Shaping a minibinder for an Agrococcus DinB-like protein

The target, a DinB-like domain-containing protein from Agrococcus, or possibly one domain of it: METKERLIAAIALFDAEVQDAADNIGLQSACSEWTIGELIRHVVHVQRELTLRLLAGQEPGRMQGMIDVNDYAAVQEWDAVRDELRAALESADADQITNRFTLPALDMTLHAWDVRGGLVHVGLTEPLEFDSRTLTWLEAFKKHAPEELIRKPAMFAAEVPAADDASPTARYMAWAGRPQPFASVE

The starting 68-residue minibinder: MFEENFEEFLEILERYYEEGNYSYDSMLEEFKEVIKSKGLSEEDYEENVYYAEIAIQLFLWPNGYYER

The predicted pose of the binder on its target:
Amino acid sequence: METKERLIAAIALFDAEVQDAADNIGLQSACSEWTIGELIRHVVHVQRELTLRLLAGQEPGRMQGMIDVNDYAAVQEWDAVRDELRAALESADADQITNRFTLPALDMTLHAWDVRGGLVHVGLTEPLEFDSRTLTWLEAFKKHAPEELIRKPAMFAAEVPAADDASPTARYMAWAGRPQPFASVE
Amino acid sequence: MFEENFEEFLEILERYYEEGNYSYDSMLEEFKEVIKSKGLSEEDYEENVYYAEIAIQLFLWPNGYYER
């Protein structure tokens, strides 16, 4: 999957999970530090400070943070940045979508799982399962991600054990430091 | 794949951090020079460039700010 396709798929995946979670944005996400609403506000911040800036030929801003709105505005702000991303990507040449867009696509893809995880945790839905094309590029990222950079203050909590019967998706997210929604941490 | 070059990459990243220079393109250019010195096939070169780009992105995520 080329990087432009990864971005398009990530936007669609995160959008689907945001819309499904809209009535429950106060729930804890699979990211221990954030509710679903806070997680959405963080993703909006990243897309504005990184992806949209790169597409406009600008240098990125600060990645840490979240937009300064209340959680009830988070879905509206996501809707806006989603539409801006889609418009910018539609007009972008494939040459503009370089490997520099890998982390923005990863951020939305993994955080889609984290949004769904909040609903899973309270029994409202089943865990998100990534399709084979998504898992393929996530595994390629894992293969090239240096442990010294991903676990130190940057990106992921320490790897947690996966359940013996974990799906490929659940196993990947355990590597990414996410607690398993239904399985005890063994 | 380029685990043996990781120390060279870290030295480059640390210099950019100490200088406050968060130029993605400059870092990547220096990484590419390291990779070129290895005499790799085109496929292996491109895979190692991808590794380098991932390393730069991971390094810049917590450290690289551009004031607005």

The binder meets the target mostly through its third helix. Binder I54, L58 and W61 face a largely nonpolar patch that includes target V46, L50, L103, F141, L149 and M155. Around it, binder Y24, E53 and Q57 reach target N99 or R100, and binder E47 reaches target K143 and H144.

All structures and binding effects here are computed predictions, not experimental findings. Each round changes the current lead, initially the starting design, and is compared with it.

What does Y51->L + P62->H + R68->D do? It is predicted to impair binding, and the lead stays. Binder Y51 rests against target H144 and P146, whereas the smaller leucine reaches only H144. Binder H62 adds hydrogen bonds to target Q64 and the L149 backbone, and position 68 stays clear of the target. The lost ring may cost more than those bonds return.

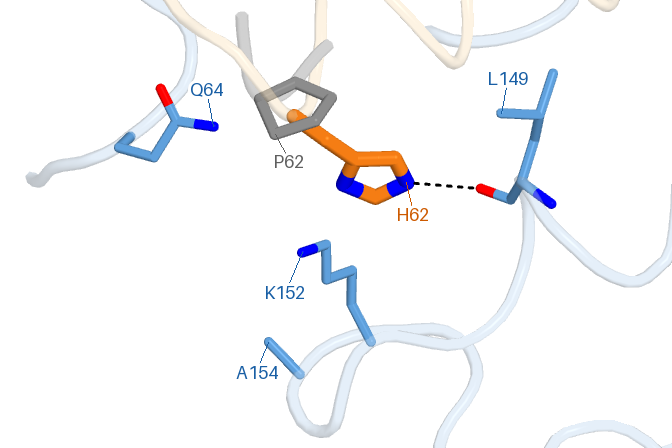
P62->H near target Q64, L149, K152 and A154, with the old side chain gray, the new one orange and target residues blue. The close-ups each come from a single predicted structure, whose polar contacts are dashed; the discussion ignores those that don't recur across predictions.

How does Y24->Q + Y51->F fare? It is far inferior by the score. Binder F51 keeps both of the tyrosine's contacts, but Q24 only grazes target R100, where a ring lay before. The binder shifts, its D25 forms a salt bridge with R100, and its Q57 loses a hydrogen bond to the target L103 backbone. An aromatic face may suit arginine's flat end better than glutamine does.

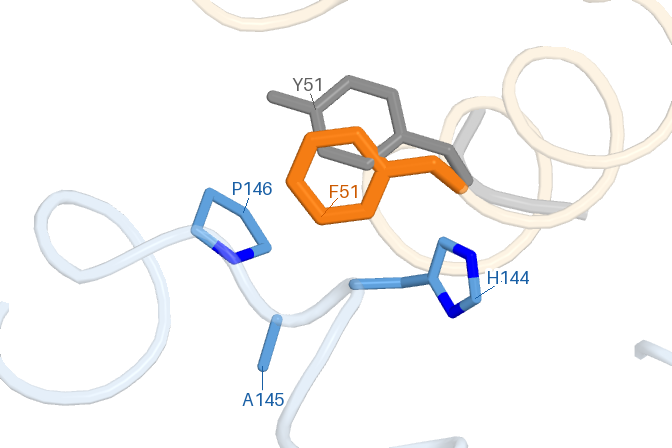
Y51->F beside target H144, A145 and P146.

What about Y66->F + R68->P? The pair is predicted to be harmless, but brings no gain and is not kept. Neither tail position holds the target steadily beforehand, and afterward binder F66 merely brushes target Q64.

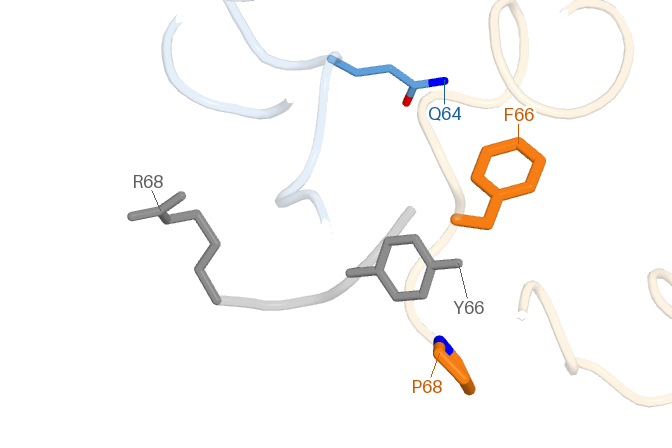
Y66->F + R68->P near target Q64, with the old binder laid onto the new pose.

Where does Y24->F + E47->Q lead? The model predicts it to be harmful. Binder F24 still lies against target R100. Binder Q47, however, loses the glutamate's salt bridge to target K143 and its hydrogen bond to H144. Glutamine has a similar shape but no charge, so the missing charge is the likelier cause.

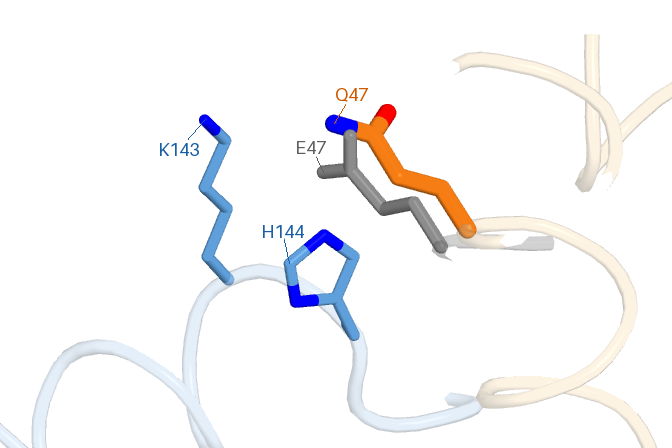
E47->Q beside target K143 and H144.

What follows from E53->D + Q57->F? Predicted binding is severely impaired, and the model cannot place the binder reliably. In the lead, binder E53 hydrogen-bonds to target N99, and Q57 to the backbone of target N99 and L103. Aspartate has less reach and phenylalanine has no polar group, so either could undo these links.

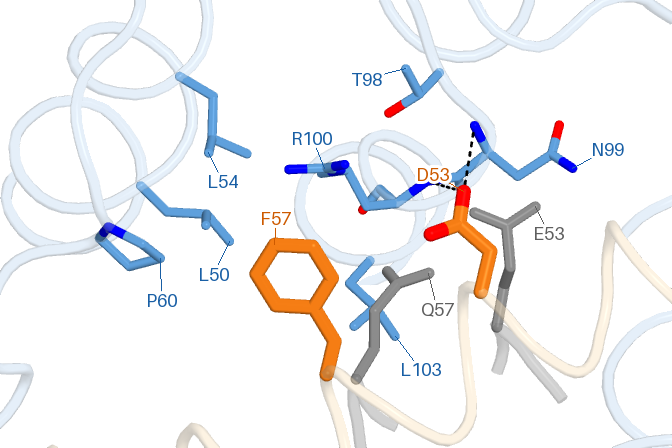
E53->D + Q57->F among target L50, N99, R100 and L103.

And A55->V + Y66->F? This is predicted to be helpful and becomes the current lead. Binder A55 hardly reaches the target, while the larger valine settles against target L149. Position 66 makes no lasting contact. Since Y66->F also appears in an earlier neutral pair, better nonpolar filling by valine is the more plausible explanation.

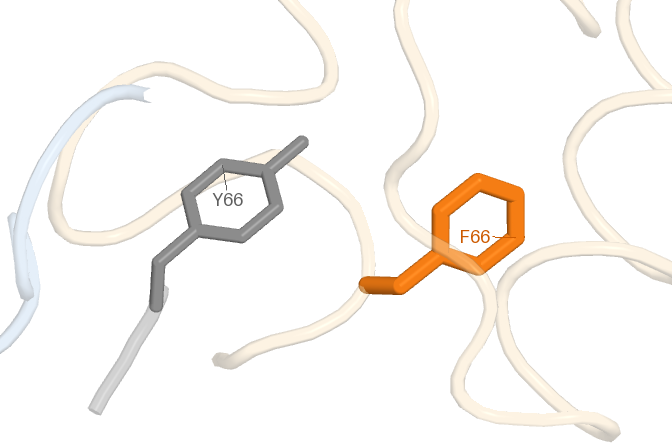
Y66->F, with the old binder laid onto the new pose and no target residue close enough to draw.

How does L10->Q + Y51->F compare? It is level by the score, so the lead stands. Binder position 10 trades a faint contact with target L149 for one with E148, and F51 retains target H144 and P146. The tyrosine's hydroxyl seems dispensable, which casts more suspicion on Y24->Q in round two.

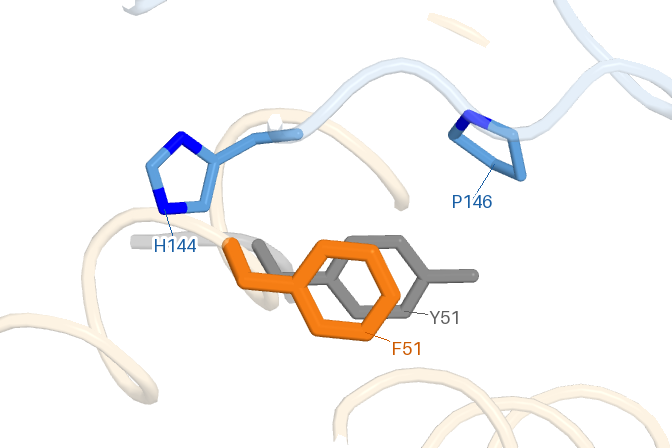
Y51->F against target H144 and P146.

What comes of P62->I + G64->V + E67->P? The trio is predicted to improve binding and is carried forward. Binder position 62 leaves target M63 to nestle against L149, K152 and M155. Binder P67 meets target R62, which V64 just skims. Binder Y65 gains contact and a backbone-to-backbone hydrogen bond with target M63, and L58 reaches target A145, though V55 loses L149. Replacing proline and glycine may steady the helix end while extending the nonpolar surface, but no single change can claim the gain.

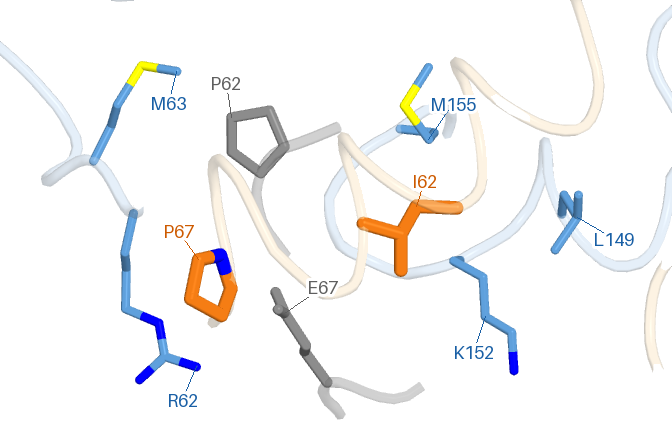
P62->I + E67->P near target R62, M63, L149, K152 and M155, with the old binder laid onto the new pose.

What happens with Q57->F + V64->W? It is predicted to be very harmful. Binder F57 adds contacts with target L50 and L54, and W64 leans on target R62. But glutamine's hydrogen bonds to the backbone of target N99, T102 and L103 vanish. Binder E47 also loses its salt bridge, and binder F2 comes away from target K143 and H144. Extra bulk apparently cannot make up for these losses.

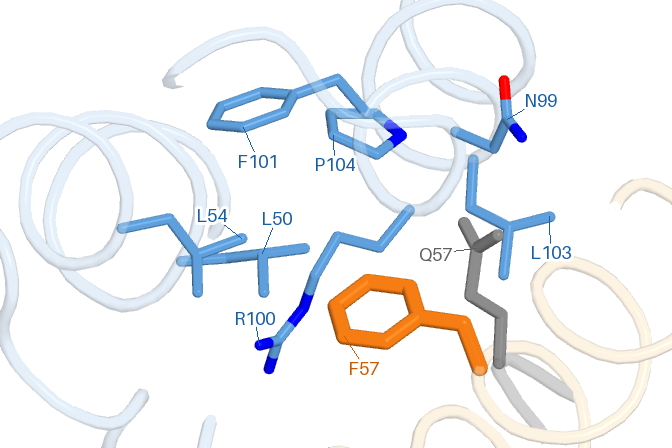
Q57->F among target L50, L54, R100 and L103.

How about E18->D + Q57->N + Y65->F? Predicted binding is about unchanged, and the lead remains. Binder position 18 stays off the target. The shorter N57 keeps only the hydrogen bond to the target N99 backbone, while F65 spreads onto target V46, E49, L50, G61 and R62 and keeps its backbone bond to M63. Gains and losses may cancel, or one polar link at 57 may suffice.

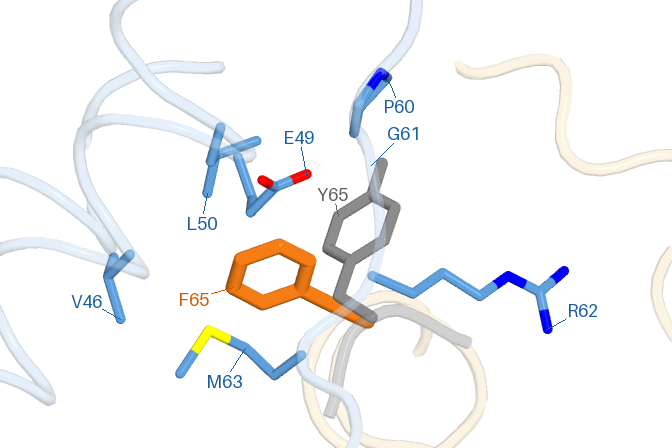
Y65->F among target V46, E49, L50, R62 and M63.

What is the effect of E47->A + F66->L? It falls far below the lead by the score. Binder A47 gives up the salt bridge to target K143 and the hydrogen bond to H144, and binder F2 loses K143 too. Binder F66 by now touches target V46 and M63, and leucine exchanges V46 for Q64. Echoing E47->Q, this suggests the acid matters, though the lost ring may contribute.

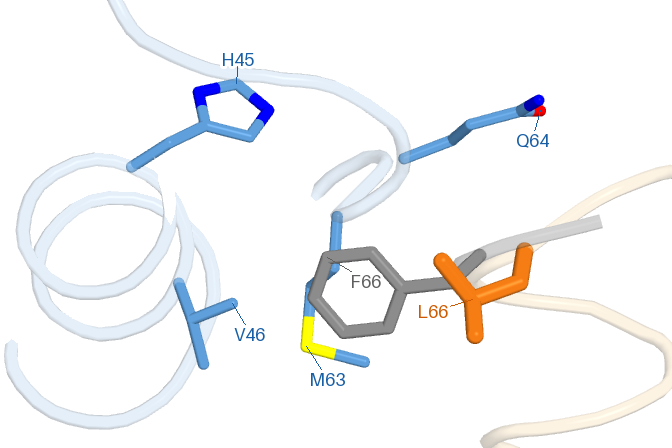
F66->L near target V46, M63 and Q64.

How does Y24->A + E47->D + Y65->D turn out? It is predicted to impair binding greatly, with no trustworthy placement of the binder. The changes remove the ring against target R100, shorten the acid reaching target K143, and put a charge where a ring met target P60 and M63. Any of these could be responsible.

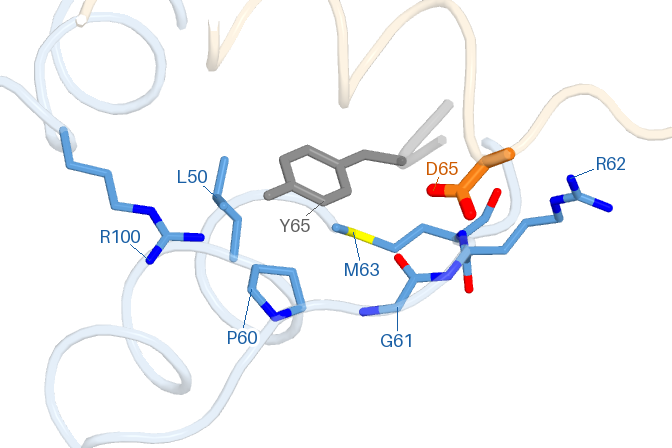
Y65->D near target L50, P60, R62 and M63, with the variant laid onto the earlier design's pose.

What of Y24->F + E53->A? The prediction is that it is strongly harmful. Binder F24 still covers target R100, but A53 cannot hydrogen-bond to target N99 and scarcely reaches it. Binder F2, I54 and L58 also lose target K143, T102 and A145, respectively. The N99 bond probably helps seat the helix, although Y24->F, now in two losing pairs, cannot be cleared.

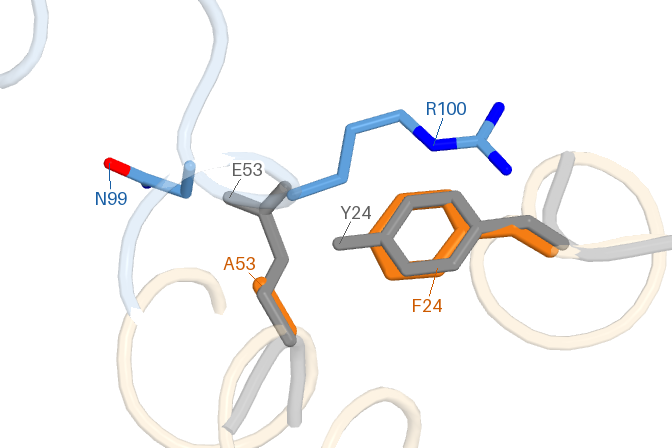
Y24->F + E53->A beside target N99 and R100.

What does M1->G + E4->D bring? It is superior by the score and becomes the current lead. Neither binder position has a lasting target contact before or after, so the contacts do not explain the gain.

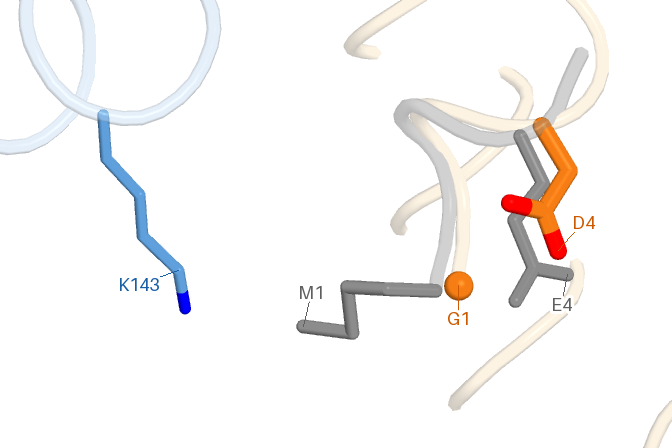
M1->G + E4->D, with target K143 shown.

How does F6->G + Y50->Q + I54->V perform? It is predicted to weaken binding sharply and is set aside. Binder G6 abandons target P146, E148 and L149. Binder Q50 keeps target H144 but loses N99, and V54 trades target T102 for A145. Binder F2 and L58 lose contacts too. Three smaller side chains probably leave the interface underfilled, and glycine may also loosen the first helix.

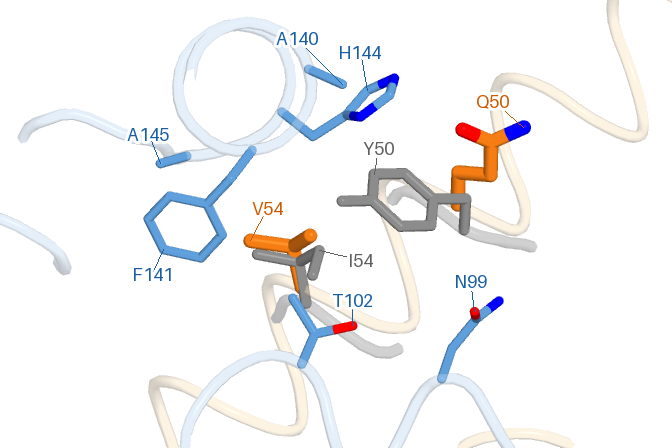
Y50->Q + I54->V among target N99, T102, F141, H144 and A145.

Which design is best overall? It carries M1->G + E4->D + A55->V + P62->I + G64->V + Y66->F + E67->P. It is far superior to the start by the score, and its interface is predicted with confidence.

Its sequence: GFEDNFEEFLEILERYYEEGNYSYDSMLEEFKEVIKSKGLSEEDYEENVYYAEIVIQLFLWINVYFPR

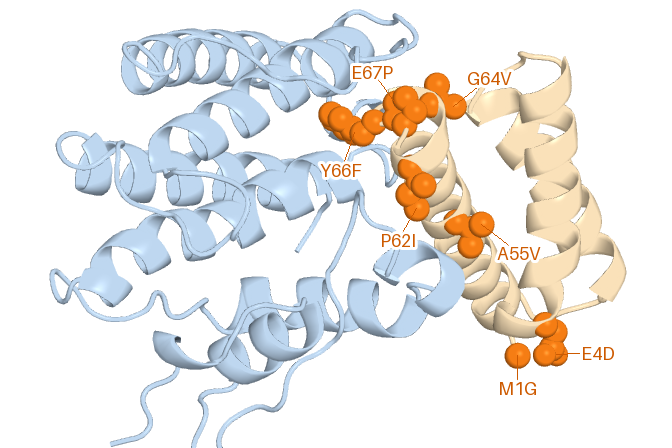
The final complex, with the target pale blue, the binder pale orange and side chains that differ from the start as orange spheres.

What does this target want from a binder? The predictions favor a well-filled nonpolar center, with binder I54, V55, L58, W61 and I62 covering the patch that includes target L103, F141, P146, L149 and M155. L58 and W61 are never varied, so their case rests on contacts alone. Aromatic rings are favored around that center: binder F6 by target P146 and L149, Y24 against target R100, Y50 and Y51 by target H144, and Y65 and F66 by target M63. Phenylalanine appears acceptable at 51 and 65.

The predictions also favor specific polar partners: glutamate at binder 47 for target K143 and H144, glutamate at 53 for target N99, and an amide at 57, preferably the original glutamine, for the nearby target backbone. They disfavor removing or shortening those acids, placing phenylalanine at 57, and shrinking the contacting rings. Because every round combines changes, these preferences for individual positions remain inferences.